The target was a GPN-loop GTPase from Microsporidia.

Target sequence: MMSKDTQQNIKNDPKNVQQNTQQRIVEDKLSNLKIKEKTIFLVVGMAGAGKTTFCQRLYSWISQDNCKIDSKTGLNSSIYSINLDPAVLNCKMPLNLDIRDYVDYNGVMEKYNIGPNGAITTSLNLFLLNIEERVQLGDSEYVIIDTPGQIETFTWSSPGYIIRDFFKSAGKVVMVYLVDSYASADASVFMSNMMYAISLMCRYEIPVLCTFNKIDIEKSNLIEEWIRDYEVFRSSLDENKLHTPLLGSMALHFEEFYNSIDTVSISSSVGSGKEAFFKKVKEVLEKY

Starting minibinder sequence: MRFMSFKEMRPRLMRLLARWIDMVIEALEDADGISGERRRFLIELLRFGIELLSMLIDAEERD

Modelled complex:
């Protein structure tokens, strides 16, 4: 009774099919891990840090090496770009998602009779109610998220946690803490910005890359030396004549954290620092 | 030992911030007749330390 059907059944031996299926499942999981490991930039910074220009520069940097223009939209499908600042006047990077298309910031202030900062937080909460429906990352490999210009509205509010959790499920998130390099040329201000960056890291439990942005390329400062050498930074603190002993004492306790903070210096306006920036991003994401 | 985890880092940073706040408070108490510029600097430094410590307390309560 063993006929041609039996020979065909032997060729389709369940053990061979299951083994090939198991190998395909492993290969699919590995491929899916690579596809699902998006790099997500959560960009935060104080007013005047150049966040809009930086987001545009970051978009351009990524596009230089990852350009897949969607013929229907004309946009680079490798990047999904998001504006979450409902009060921003002008965004320079191309946008896939803009909170301003969904939430009327001025209307929120009027409807709830609240001030500008409260309206930002409320606008974020209203937007986030339907975040899963509104954010469709697709096959993008990179996500750029521009946040409200008042850093406190992100760092002190519930929306920050929701945004972190949503995007951690989609890929590896790095917070880019953007700082005006010229404004940080005072050693005590440099120390303060570093402390703020590590506090954000401790609060949100995601990697933070403290990014010093040279807004005015014609001015020089010591930031690159301070990034490289704690003792140069420490010596510059001693030159603060107003409160040198106090600042020096605070810095001694800070030193153990100095080595825990990832830092980089760039210029968004001229585009310098691209290689250093992405090297640090890679290092930071490999740690975590 | 060389790389601190997030959970290890937060309580250490909170203790550092508390120590900084104490140092600034002592400086304010010791400075009878201090200049307005020095007093403002110390108050701003105190507000900064308190802001950061509050940020970490909120994170700890979430956990």
């Amino acid at each position: 009774m063993m006929s041609k059907d039996t020979q065909q059944n032997i060729k389709n031996d369940p053990k061979n099919v299951q083994q090939n299926t198991q190998q395909r499942i492993v290969e699919d999981k590995l491929s899916n891990l690579k596809i699902k490991e998006k790099t997500i930039f959560l960009v935060v910074g104080m007013a005047g840090a150049g966040k809009t220009t930086f987001c545009q520069r970051l978009y351009s940097w990524i596009s230089q090496d990852n350009c897949k223009i969607d013929s229907k939209t004309g946009l680079n499908s490798s990047i999904y770009s998001i504006n979450l600042d409902p009060a921003v006047l002008n965004c320079k990077m191309p946008l896939n998602l803009d909170i301003r298309d969904y939430v009327d910031y001025n209307g929120v202030m009027e409807k709830y009779n609240i001030g500008p900062n409260g309206a930002i937080t409320t606008s974020l909460n209203l937007f986030l109610l339907n975040i899963e429906e509104r954010v469709q990352l697709g096959d993008s490999e990179y996500v750029i998220i521009d946040t409200p210009g008042q850093i406190e509205t992100f760092t002190w509010s519930s929306p920050g946690y929701i945004i972190r959790d949503f995007f951690k499920s989609a890929g590896k998130v790095v917070m880019v803490y953007l700082v005006d390099s010229y404004a940080s040329a005072d050693a005590s201000v440099f120390m303060s910005n570093m402390m703020y960056a590590i506090s954000l890291m401790c609060r949100y439990e995601i990697p933070v890359l403290c990014t010093f942005n040279k807004i005015d390329i014609e001015k020089s400062n010591l930031i690159e030396e301070w990034i490289r050498d704690y003792e140069v930074f420490r010596s510059s603190l001693d030159e603060n004549k107003l409160h040198t002993p106090l600042l020096g004492s605070m810095a001694l306790h800070f030193e153990e954290f100095y080595n825990s903070i990832d830092t980089v210096s760039i210029s968004s306006s001229v585009g310098s620092g691209k290689e250093a920036f992405f090297k640090k991003v890679k290092e930071v994401l490999e740690k975590y | 030992m060389r790389f601190m985890s997030f959970k290890e880092m937060r309580p250490r940073l909170m203790r550092l911030l508390a120590r900084w706040i104490d140092m600034v408070i002592e400086a304010l108490e010791d400075a009878d007749g201090i200049s307005g510029e020095r007093r403002r600097f110390l108050i701003e430094l105190l507000r900064f330390g308190i802001e950061l410590l509050s940020m970490l307390i909120d994170a700890e309560e979430r956990d």

All structures and binding effects described here were computed, and none is an experimental finding.

The first mutant was W20S, and predicted affinity fell sharply. W20, in the binder's first helix, had lain against target M191, M195 and M250 and hydrogen-bonded to the M250 backbone. The mutant could not be docked reliably. A small polar serine probably left this methionine-rich patch uncovered.

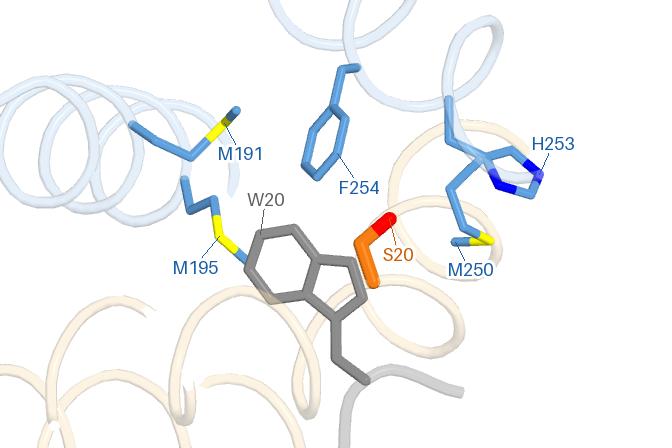
W20S near target M191, M195, M250, H253 and F254, with the old side chain gray, the new one orange and the target's residues blue. Only one of the repeated predictions is pictured each time, with dashes for its possible hydrogen bonds; the text counts only contacts that most of the models share.

F41L/F48E/A59L, all in the second helix, was predicted to weaken binding. F41 had touched target L242, H243 and L247, F48 had covered target S192, M195 and Y196, and A59 had rested against target R203. The mutant's placement was uncertain. A charge on the largely nonpolar surface under F48 seemed a likely cost, but the replacements were not separated.

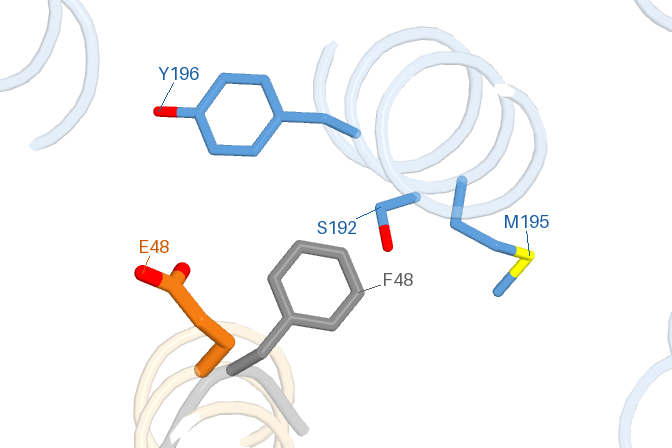
F48E laid onto the earlier design's pose, with target S192, M195 and Y196.

With M9R/W20F/R38K, predicted affinity was far lower. M9, in the first helix, had contacted target M201, C202 and F257, W20 the methionine patch, and R38, in the second helix, target H243. No dependable complex emerged. Arginine may have suited the hydrophobic site of M9 poorly, although blame could not be assigned.

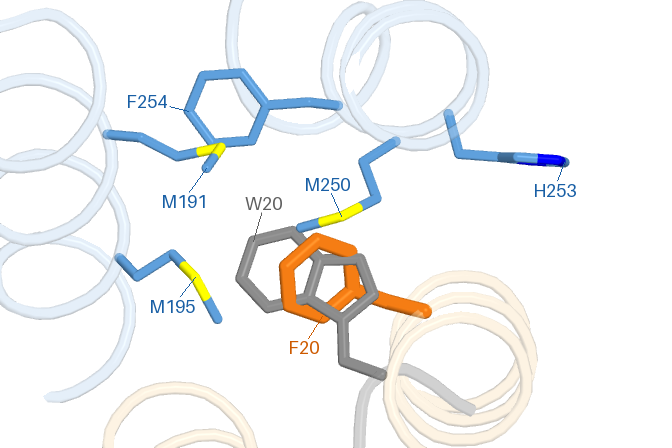
W20F with target M191, M195, M250, H253 and F254.

G49L raised predicted affinity greatly. The glycine, in the second helix, had made no lasting contact, whereas leucine reached target M250. It probably filled a hydrophobic gap, and leucine also favors a helix more than glycine does. Binder M4 gained target E256 and binder L56 gained target R203, while L13 let go of target M195 and W20 lost target M191 and its hydrogen bond. This mutant became the parent sequence.

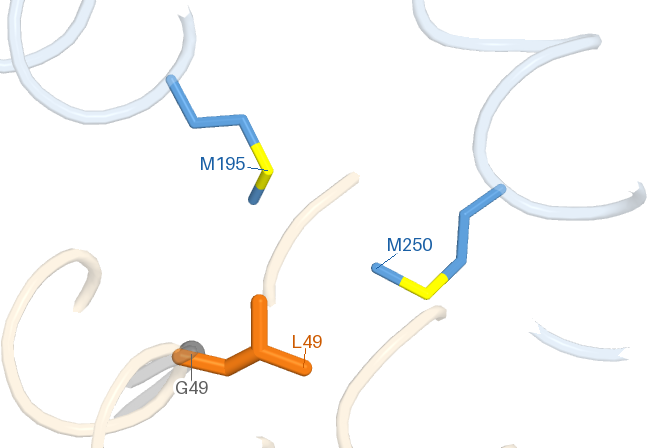
G49L with target M195 and M250.

R38E left predicted affinity about the same. In the parent sequence R38 lay against L242 in a target loop, and glutamate touched neighboring H243 instead. Tolerance of a charge reversal suggested an undemanding position. The replacement was not kept.

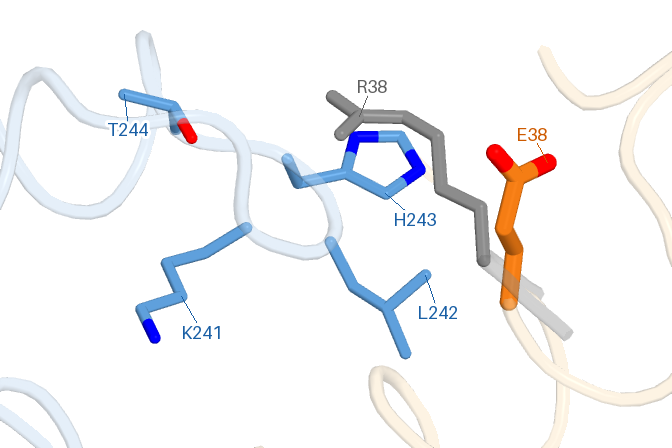
R38E with target K241, L242, H243 and T244.

L17F, in the first helix, made little difference to predicted affinity. Leucine had only grazed target M195, and phenylalanine grazed target M195 and S199, apparently burying little more surface. Binder K7 gained target E205, while E51 lost a hydrogen bond to target W156 and L56 lost target R203. The parent sequence stayed.

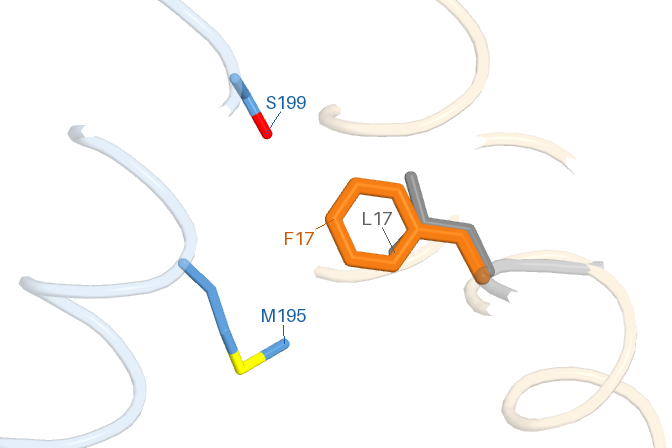
L17F with target M195 and S199.

For R2L/F48W/L56I, predicted affinity decreased steeply. R2, in the N-terminal loop, had merely brushed target E256, N259 and S260. F48 had covered target S192 and M195, and L56, in the second helix, had met target S199, C202 and R203. The mutant found no trustworthy position. The larger ring or the β-branched isoleucine may have fitted badly, but neither was tested alone.

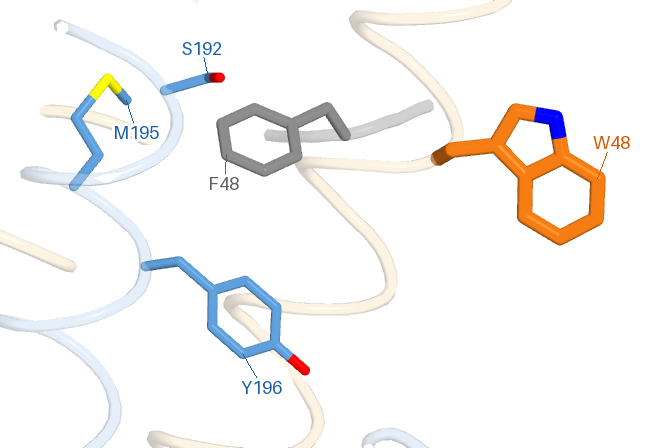
F48W laid onto the earlier design's pose, with target S192, M195 and Y196.

R12Y was predicted to weaken binding greatly. R12, in the first helix, had formed a salt bridge with target E256 and leaned on target F257. Tyrosine touched both and hydrogen-bonded to E256, but a neutral hydroxyl was probably a poor substitute for the charge pair. Binder M55 gained target W156, while M4 lost target E256 and L49 lost target M250.

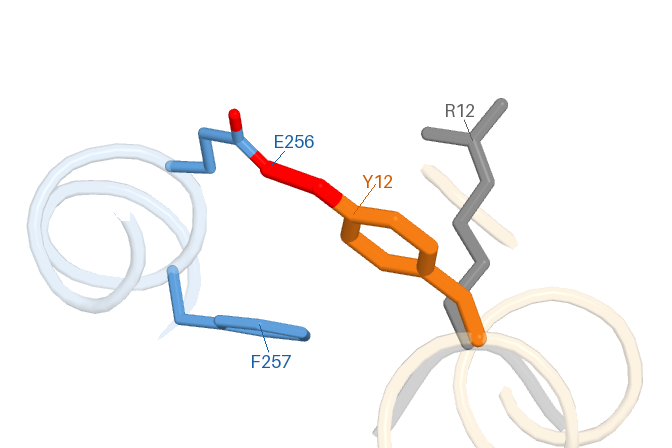
R12Y with target E256 and F257.

After E37D, in the second helix, predicted affinity was essentially unchanged. Glutamate had rested against target L242, and the shorter aspartate hardly reached it, so that contact seemed to matter little. The replacement was dropped.

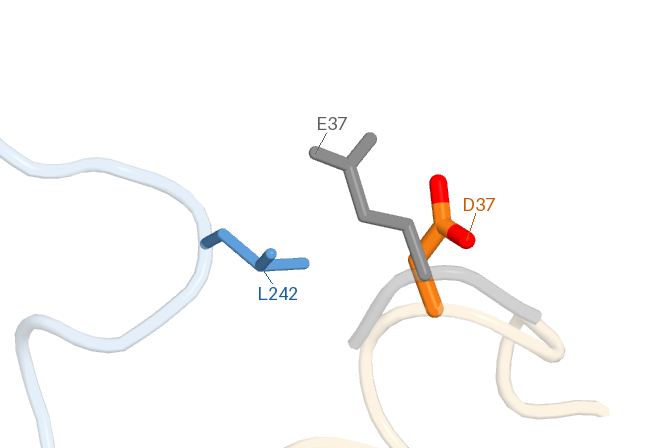
E37D with target L242.

E37F lowered predicted affinity. Phenylalanine touched target L242 just as glutamate had, so the contacts did not explain the decrease. Since aspartate was tolerated, the position may prefer an acidic or polar side chain.

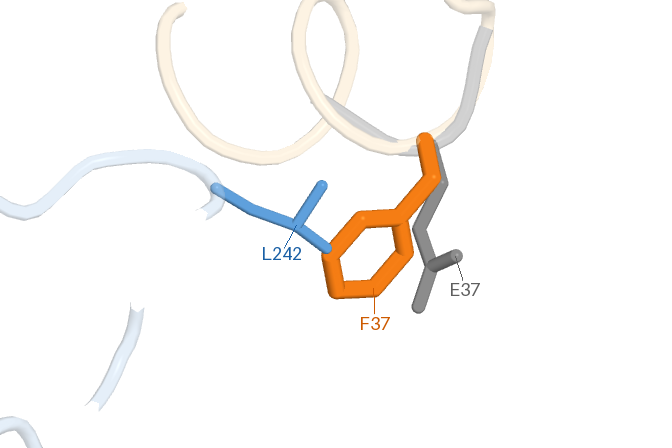
E37F with target L242.

Under F3H/L52N/D58I, predicted affinity fell a long way. Position 3, in the N-terminal loop, went from no stable contact to touching target K287. In the second helix, N52 gave up leucine's contacts with target M195 and Y196 for a hydrogen bond to target S199. I58 lost aspartate's salt bridge to target R203 and only skimmed the surface. Binder R62 also came near the like charge of target R164, and L49, E51 and M55 each lost an interaction. The changes at 52 and 58 were both plausible causes.

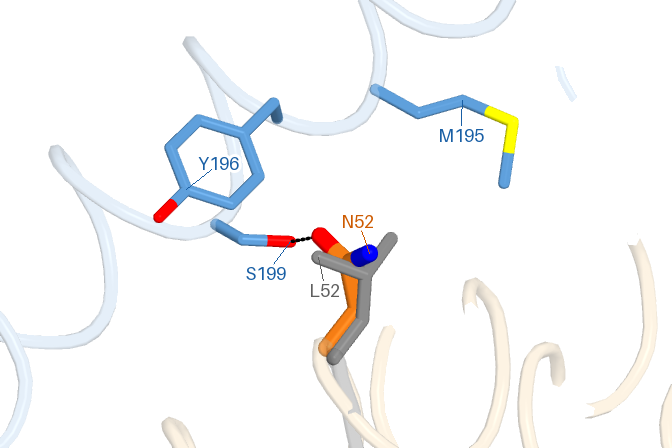
L52N with target M195, Y196 and S199.

M9R/W20F/R38K was tried again, now alongside L49, and predicted affinity was far below that of the parent sequence. M9 had been nestled among target I198, M201, C202 and F257, W20 against target M195, M250 and F254, and R38 against target L242. The complex could not be modelled with confidence. Position 38 had tolerated even glutamate, so suspicion fell on the first helix, especially the new charge at 9.

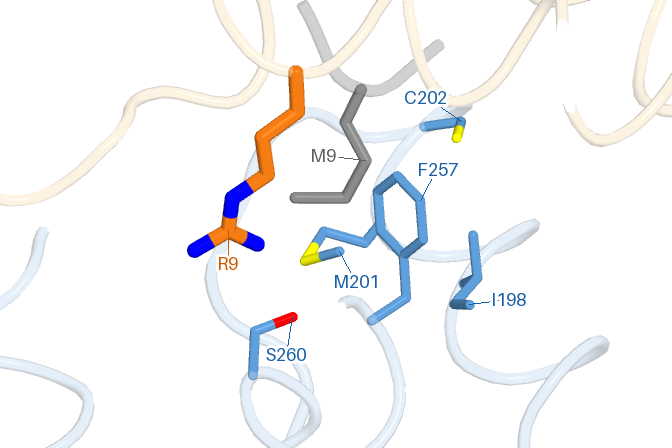
M9R with target I198, M201, C202, F257 and S260.

R38A had no appreciable effect on predicted affinity. Alanine touched target H243 in place of L242, further evidence that neither the length nor the charge of arginine was needed. The parent sequence was retained.

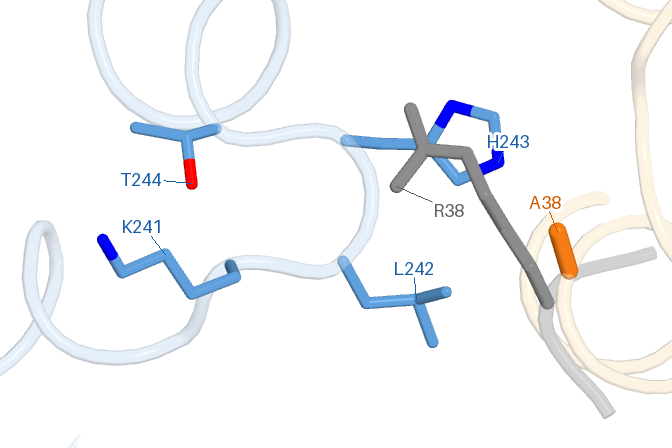
R38A with target K241, L242, H243 and T244.

With L52E, predicted affinity dropped sharply. Leucine had covered target M195 and Y196. Glutamate kept Y196, hydrogen-bonded to target W156 and S199 and formed a salt bridge with target R203. Binder L16, L17 and W20 gained interactions, while M4, F41 and F48 lost some. As may have happened with asparagine, the new polar bonds probably could not repay the lost hydrophobic contact and the cost of stripping water from a polar group.

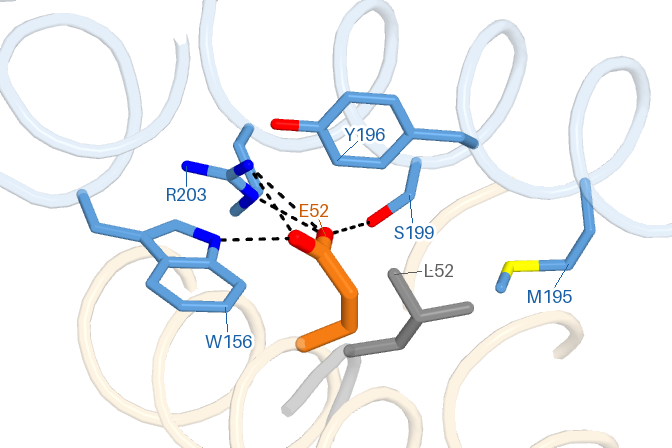
L52E with target W156, M195, Y196, S199 and R203.

F6I/M9I/F48H decreased predicted affinity. In the first helix, I6 kept target M201 and E205 and added C202, but lost phenylalanine's reach to I206 and Y288. I9 kept target I198, C202 and F257 but lost M201. H48 hydrogen-bonded to target S192 and no longer covered M195. Each replacement surrendered nonpolar contact, which may explain the result, though their shares were unknown.

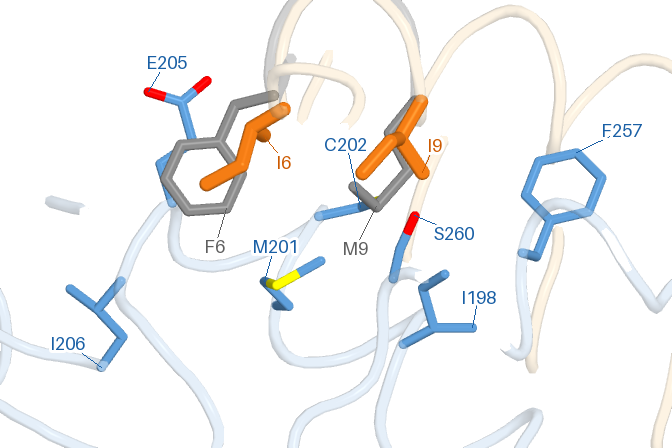
F6I and M9I with target I198, M201, C202, E205, I206, F257 and S260.

W20F/D32K/E51Y was predicted to strengthen binding. F20 kept target M195 and M250 and exchanged F254 for H253. Position 32, in the loop between the binder's helices, made no persistent contact before or after. In the second helix, E51 had touched and hydrogen-bonded to target W156, whereas Y51 lay against target E152 and Y196 and hydrogen-bonded to Y196. Binder L16, M23 and L49 gained target F254, S249 and M195, respectively.

Trading an acid near target E152 for an aromatic ring may have helped, but no replacement was isolated. The tolerance of F20 here pointed further toward M9R as the trouble in M9R/W20F/R38K. This mutant became the parent sequence.

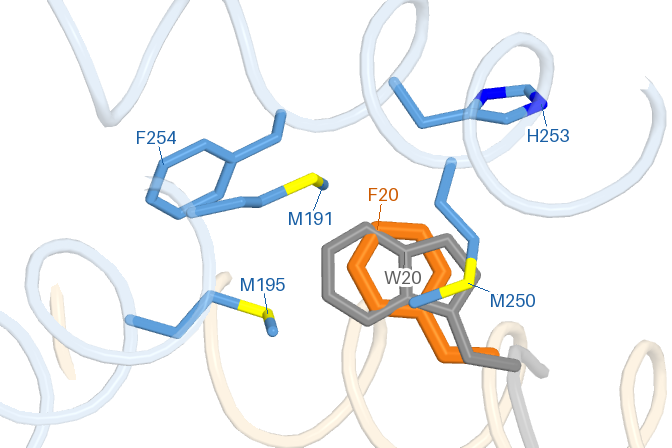
W20F with target M191, M195, M250, H253 and F254.

A59K made predicted affinity much lower. Alanine, near the end of the second helix, had sat against target R203, and lysine held no steady contact. Binder F6 also lost target P207, and R12 lost target F257. A long, positive side chain was probably crowded or repelled by R203. Crowding would also fit the earlier mutant containing A59L.

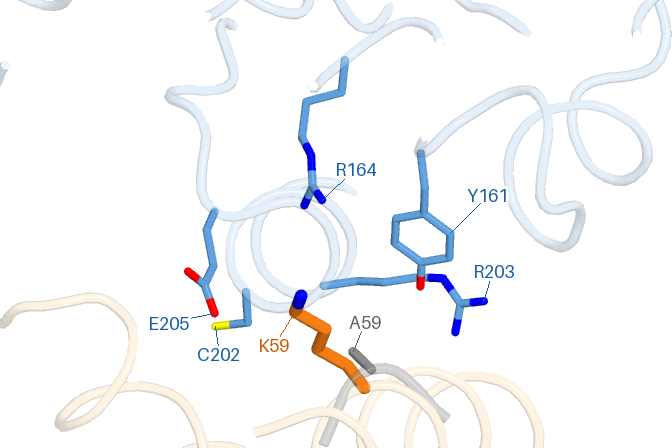
A59K with target Y161, R164, C202, R203 and E205.

The best design was W20F/D32K/G49L/E51Y, with a confidently modelled interface and a predicted affinity far higher than at the start.

Final sequence: MRFMSFKEMRPRLMRLLARFIDMVIEALEDAKGISGERRRFLIELLRFLIYLLSMLIDAEERD

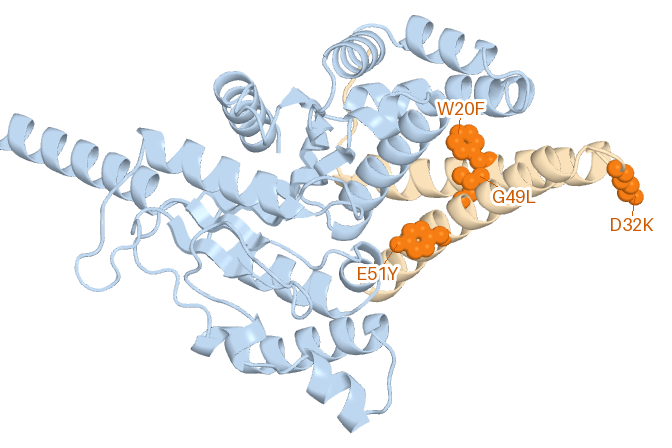
The whole final complex, with the target pale blue, the binder pale orange and the side chains that differ from the start as orange spheres.

The predictions favored a hydrophobic core over target M195, Y196 and M250, with an aromatic ring at binder position 20 and leucines at 49 and 52. Serine at 20 and glutamate at 52 were strongly disfavored, despite the latter's new polar bonds. Mutants with several replacements suggested, less firmly, keeping F6 and M9 around target M201, keeping F48 over target M195, and placing tyrosine at 51 beside target Y196.

Around that core, the predictions favored arginine at binder position 12 to pair with target E256, and a small residue rather than lysine at 59 beside target R203. The salt bridge from binder D58 to R203 looked worth keeping, though it was never tested alone. Binder positions 17 and 38 tolerated their single replacements without gain, and 37 accepted either acid but disfavored phenylalanine.